Biochemist: The target is the archaeal DNA-binding protein ENH51_05420: MDELDALRKKRLAELQAQAGSEQAQAEQVAQAESQIKQILSQILTPESRSRLATIKMAKPEFASQVEMLLIQLVRSGQIQGKISDAQFKALLAKISTPKKDFNIRRV

The starting minibinder is: QRRARSALQRQLARILAIYMEKLLRERLRRIIRDFPEEEREEAEEAFEEFLRRLFRSDGPDEAFRFFILFMLFGEAAARRFFREFLRELR

Predicted structure:
């Protein structure tokens, strides 16, 4: 019987599954991005959000690290409400020089 | 109150996992582009396996630690780490 037809059907099924999986991932990412924006608007002042937007324009990977760190701090309970722009700037300074910060665990 | 906080923590963990995976994929695609063309398909398959193991094993905390280190290290160090991981899969 025709093994070529079986291979074609397998390949078509794989392509359809891949396309469906990529669509589902894209939808999950879009939903996560919307939720991240909502969370950040609740914990950052307007000034801090403007600062983060400026950072995103110049250093998009760094901005993403900052966003993920903030979400992790909310998840761990270390941020429970809105933080001041002064606190946000202090956080940015710590992330910008991680080599020395790793030696200070007590604070 | 405790139940609501736990639900929020699980939601945040899912958000972290989804977005960290997106960012890791974008960076690793750049790394794979520099591989010899004949190695790229194998590298992509190993990359998918690597991500699946990373996000399965310890939840978002371990993935978050790796994400921070991987994004802070230069691309050369990330490439060395990934090549060693490929070696272990074989």
């Amino acid at each position: 019987m025709d093994e070529l037809d079986a291979l074609r059907k397998k390949r078509l099924a794989e392509l359809q599954a891949q396309a469906g999986s990529e669509q589902a991932q894209a939808e999950q990412v879009a939903q996560a991005e919307s939720q991240i924006k909502q969370i950040l608007s609740q914990i950052l002042t307007p000034e801090s959000r403007s600062r983060l937007a400026t950072i995103k324009m110049a250093k998009p990977e760094f901005a993403s690290q900052v966003e993920m760190l903030l979400i992790q701090l909310v998840r761990s309970g270390q941020i429970q409400g809105k933080i001041s722009d002064a606190q946000f700037k202090a956080l940015l300074a710590k992330i910008s020089t991680p080599k020395k910060d790793f030696n200070i665990r007590r604070v | 109150q405790r139940r609501a906080r736990s639900a929020l923590q699980r939601q945040l963990a899912r958000i972290l996992a989804i977005y960290m995976e997106k960012l890791l994929r974008e960076r690793l695609r750049r790394i794979i582009r520099d591989f010899p063309e004949e190695e790229r398909e194998e590298a992509e398959e190993a990359f998918e396996e690597f991500l699946r193991r990373l996000f399965r094993s310890d939840g978002p905390d371990e993935a978050f630690r790796f994400f921070i280190l991987f994004m802070l290290f230069g691309e050369a160090a990330a490439r060395r780490f990934f090549r060693e991981f490929l070696r272990e899969l074989r």

Structural biologist: All the structures and binding effects we discuss come from computer prediction, not laboratory measurement.

Biochemist: Would you expect Phe67Gln to loosen the binder's hold?

Structural biologist: No, the predicted hold is about the same, so the starting design remains the parent. It has no reliable placement on the target, which leaves no old contacts to compare. The new Gln67, in helix 3, lies against target Phe102 without evident benefit.

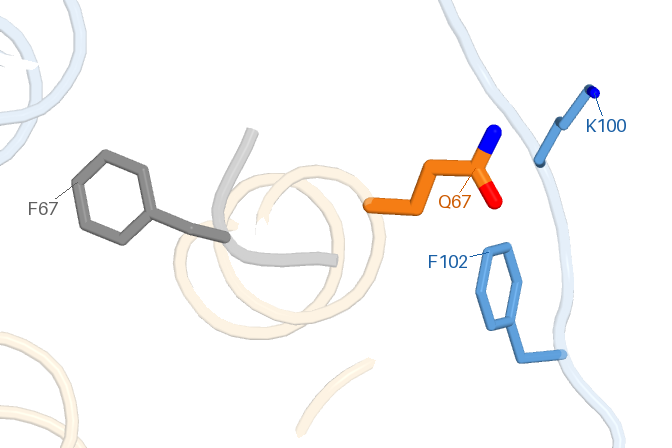
Phe67Gln near target Lys100 and Phe102, with the old binder overlaid on the new pose, the old side chain gray, the new orange and target residues blue. These views use one predicted model apiece and draw its polar contacts as dashes; some don't hold up in repeat predictions, and the text doesn't count them.

Biochemist: Is the Tyr19Met candidate predicted to be the better binder?

Structural biologist: Yes, predicted better, and it becomes the parent. Where the tyrosine had no dependable position, Met19 in helix 1 nestles among target Val29, Ala32, Glu33 and Met68. A flexible, nonpolar chain may suit this largely hydrophobic patch better than a bulky ring with a hydroxyl.

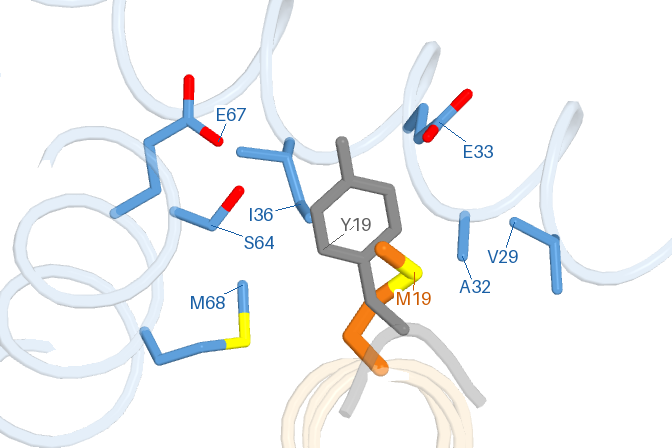
Tyr19Met among target Val29, Ala32, Glu33, Ile36 and Met68.

Biochemist: After Pro60Asn, how well does it bind?

Structural biologist: Probably about as well as before, so proline stays. Either residue, in helix 3, only grazes target Arg75.

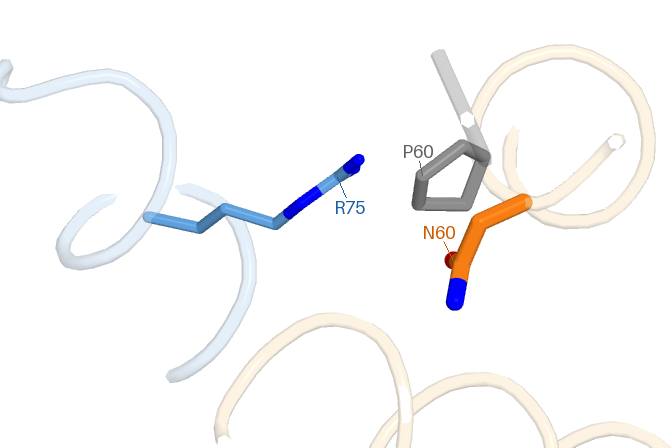
Pro60Asn beside target Arg75.

Biochemist: Is the Met19Gly candidate predicted to bind more strongly?

Structural biologist: No, it is predicted to bind far more weakly, and we keep Met19. Glycine has no side chain to fill the space among target Val29, Ala32, Glu33 and Met68, and the binder's placement becomes uncertain. That suggests the methionine is an anchor.

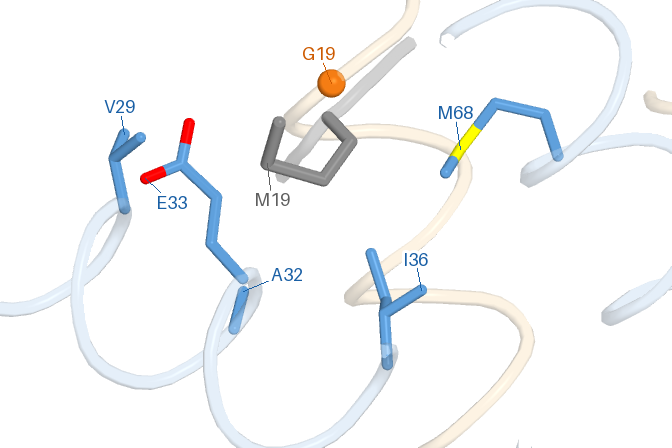
Met19Gly overlaid on the parent's pose, with target Val29, Ala32, Glu33, Ile36 and Met68.

Biochemist: Would you expect Leu12Tyr with Leu72Trp to loosen the hold?

Structural biologist: No, the modelled hold is essentially unchanged, and neither is kept. In helix 1, Tyr12 retains leucine's contacts with target Ile39, Val74 and Arg75 but loses Ile71. In helix 3, position 72 trades target Ile95 for Gln65. Together, the larger rings seem merely to rearrange the packing.

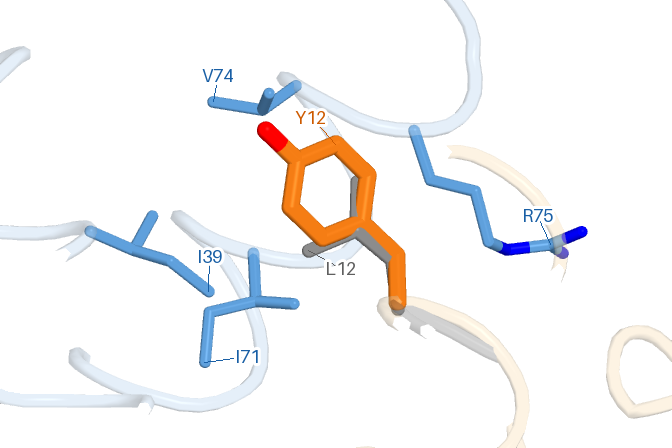
Leu12Tyr with target Ile39, Ile71, Val74 and Arg75.

Biochemist: Is Ile18Phe predicted to make a better binder?

Structural biologist: No, predicted much worse, so it is dropped. Ile18 in helix 1 rests against target Gln28 and Val29, whereas with phenylalanine no convincing arrangement emerges. The ring may be the wrong shape for that spot.

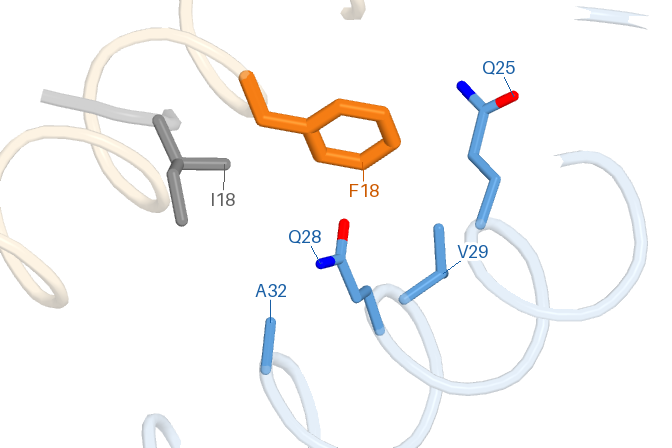
Ile18Phe with target Gln25, Gln28, Val29 and Ala32.

Biochemist: And how well does it bind after Ile18Leu?

Structural biologist: Far less well, the prediction says, so Ile18 stays. The packing against target Gln28 and Val29 again gives way to an uncertain placement. Leucine matches isoleucine in size, so I infer that shape matters, perhaps isoleucine's branching next to the backbone.

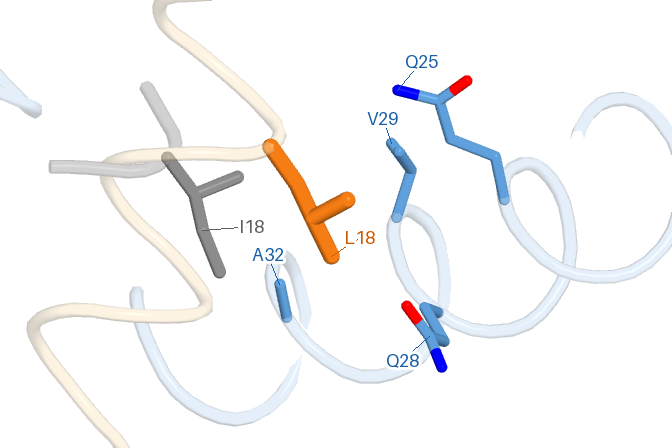
Ile18Leu with target Gln25, Gln28, Val29 and Ala32.

Biochemist: Is the Arg27Trp candidate predicted to bind more strongly?

Structural biologist: No, it appears comparable, and the parent stands. Arg27 in helix 1 forms a salt bridge with target Glu61, while tryptophan finds no lasting partner. Binder Met71 also shifts from target Glu61 to Ile95. This bridge seems dispensable.

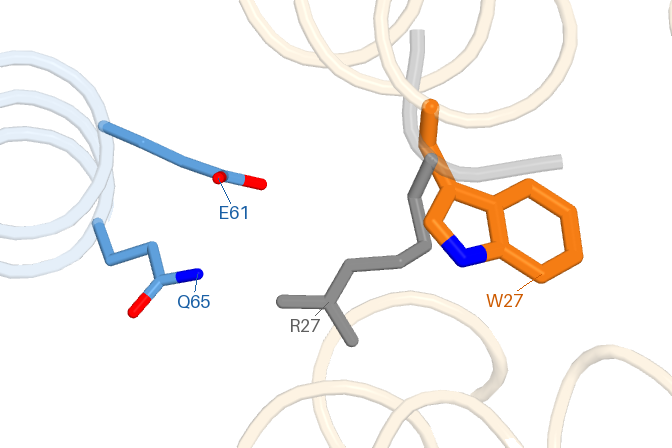
Arg27Trp with target Glu61 and Gln65.

Biochemist: Would you expect Gln11Leu to loosen the hold?

Structural biologist: No, the expected hold is much the same, and Gln11 stays. Its hydrogen bond from helix 1 to target Gln35 becomes a glancing touch with leucine, so that bond probably contributes little.

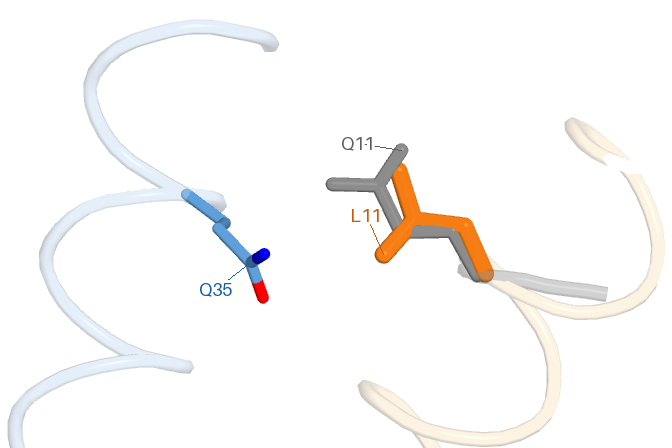
Gln11Leu beside target Gln35.

Biochemist: Is the Leu72Gln candidate predicted to be the better binder?

Structural biologist: Yes, predicted better, and it is the new parent. Leucine leans on target Ile95, whereas glutamine's amide hydrogen-bonds to that residue's backbone, which a leucine side chain cannot do. Binder Phe81 also gains packing with target Phe102, and binder Glu88 a salt bridge with target Arg105. Any of these could contribute.

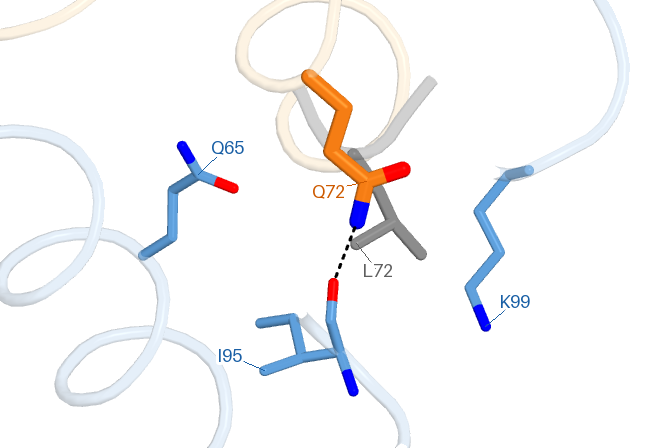
Leu72Gln with target Gln65, Ile95 and Lys99.

Biochemist: After Arg27Leu and Arg30Lys together, how well does it bind?

Structural biologist: Less well, by prediction, so both are discarded. In helix 1, Lys30 preserves a salt bridge to target Glu61, but Leu27 cannot. Binder Asp61, Leu69 and Met71 also lose contact with target Gln72, Phe102 and Glu61, respectively. Losing Arg27's bridge is tolerated with tryptophan, so that alone is an unlikely explanation, and neither mutation can be singled out.

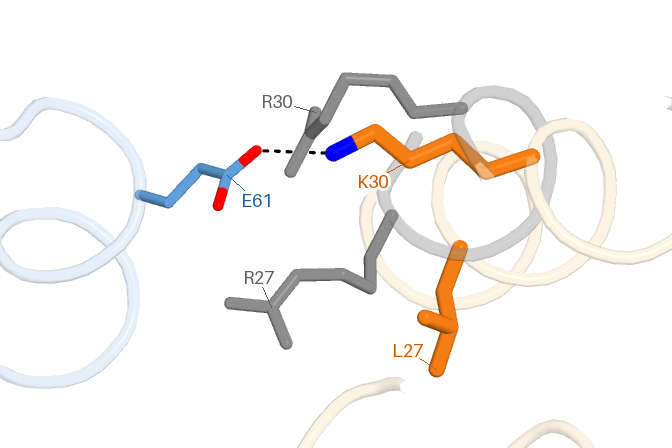
Arg27Leu and Arg30Lys with target Glu61.

Biochemist: Is the Phe67His candidate predicted to bind more strongly?

Structural biologist: No, its computed binding is far weaker, so Phe67 stays. Histidine keeps phenylalanine's contact with target Met68 and adds Gln65. However, binder Phe64 loses target Met68, binder Leu69 loses target Phe102, and binder Leu23 slides from target Ser64 to Glu61. A polar ring may unsettle the hydrophobic cluster. Glutamine here is perhaps neutral only because the starting design has no settled interface to disturb.

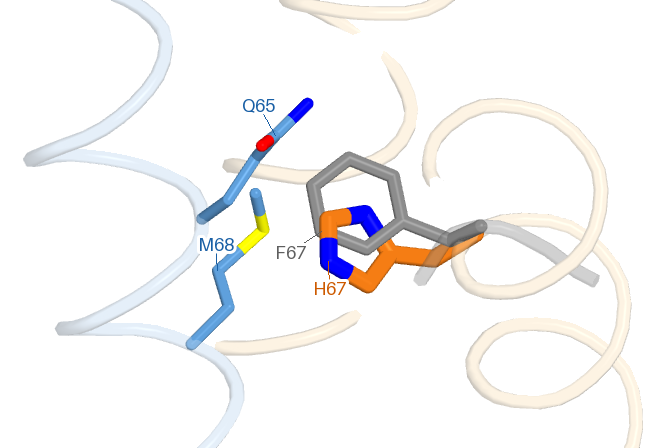
Phe67His with target Gln65 and Met68.

Biochemist: Would you expect Phe64His to loosen the hold?

Structural biologist: Yes, it loosens in the prediction, and we keep Phe64. From helix 3, phenylalanine covers target Met68, Leu69 and Gln72. Histidine still meets target Gln72 and hydrogen-bonds to the backbone of Met68, apparently a poor exchange for nonpolar packing. Binder Phe73 and Phe81 also leave target Phe102, and binder Glu88 leaves target Arg105.

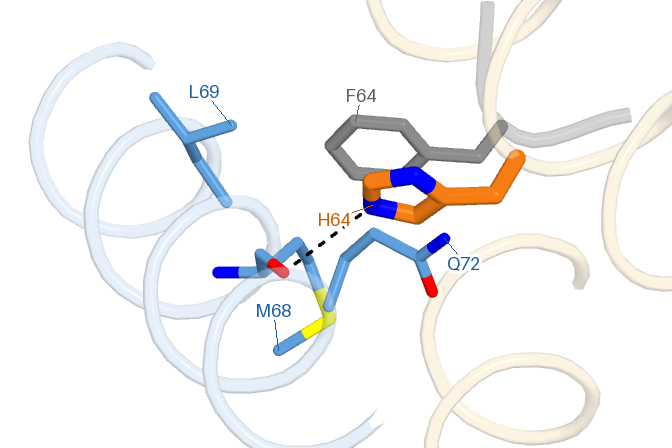
Phe64His with target Met68, Leu69 and Gln72.

Biochemist: Is the candidate with Pro60Met and Ile68Met predicted to be the better binder?

Structural biologist: Yes, predicted better, and both are carried forward. Met60 lies against target Arg75, as proline does in this parent. Also in helix 3, binder Met68 settles onto target Gln65, where isoleucine only brushes Gln65 and Ile95. The flexible chains may fit more closely, though I cannot divide the credit. The gain comes despite binder Gln72 losing its bond to target Ile95, and binder Phe73 and Phe81 losing target Phe102.

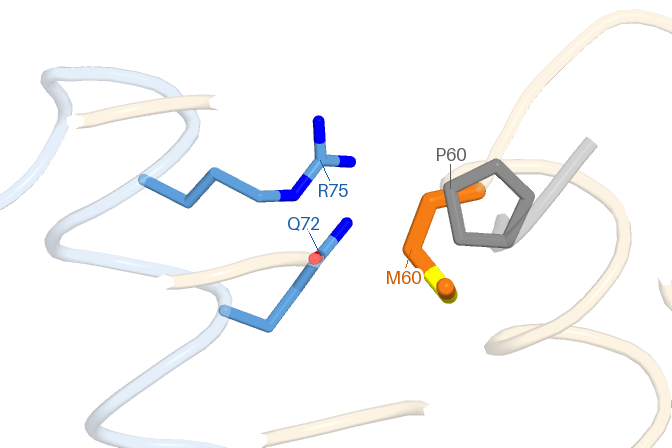
Pro60Met with target Gln72 and Arg75.

Biochemist: After Ile18Pro, how well does it bind?

Structural biologist: It is expected to bind less well, so Ile18 remains. Isoleucine now sits against target Gln28, Val29 and Ala32, which proline only skims, and proline may also strain helix 1. Binder Ile15 gains packing with target Ala32, and binder Met68 a backbone hydrogen bond to target Gln65, apparently without compensating.

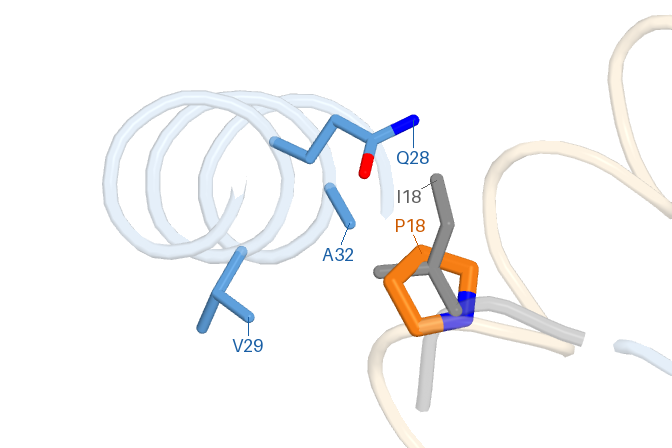
Ile18Pro with target Gln28, Val29 and Ala32.

Biochemist: Is the Phe73Leu candidate predicted to bind more strongly?

Structural biologist: No, it appears comparable and is not adopted. Phe73, in a loop, has no consistent partner, while leucine reaches target Phe102. Binder Met71 gains a backbone hydrogen bond to target Gln65, but binder Arg27 loses its bridge to target Glu61. These changes may cancel or simply matter little.

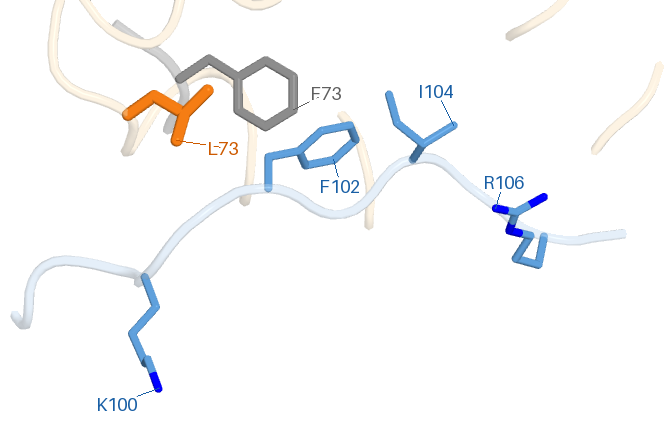
Phe73Leu with target Lys100, Phe102, Ile104 and Arg106.

Biochemist: Which design comes out best overall?

Structural biologist: The one carrying Tyr19Met, Pro60Met, Ile68Met and Leu72Gln, which has a confidently modelled interface and is predicted to bind far better than the start: QRRARSALQRQLARILAIMMEKLLRERLRRIIRDFPEEEREEAEEAFEEFLRRLFRSDGMDEAFRFFMLFMQFGEAAARRFFREFLRELR

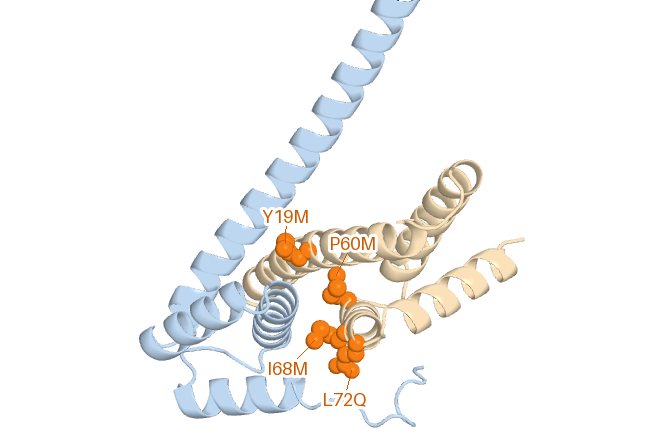
The final complex, with the target pale blue, the binder pale orange and side chains that differ from the start as orange spheres.

Biochemist: So what does this target want from a binder?

Structural biologist: The predictions favor nonpolar side chains on helices 1 and 3, laid against the target's helices. Helix 1 supplies a flexible Met19 for target Ala32, Glu33, Ile36 and Met68, and a branched Ile18 for target Gln28, Val29 and Ala32. Binder Leu12, Ile15, Leu16 and Leu23 extend that surface. Helix 3 sets the rings of Phe64 and Phe67 on target Met68, and its methionines at 60 and 68 are favored as a pair. Glutamine is favored at binder position 72, although its hydrogen bond does not persist.

Charges flank this core: binder Asp61 meets target Gln72 and Arg75, and binder Arg27 and Arg30 meet target Glu61, though Arg27's bridge looks optional. The predictions argue against glycine or tyrosine at binder position 19, phenylalanine, leucine or proline at 18, histidine at 64 or 67, and combining Arg27Leu with Arg30Lys. Within the core, they favor a close nonpolar fit over extra bulk or a new hydrogen bond.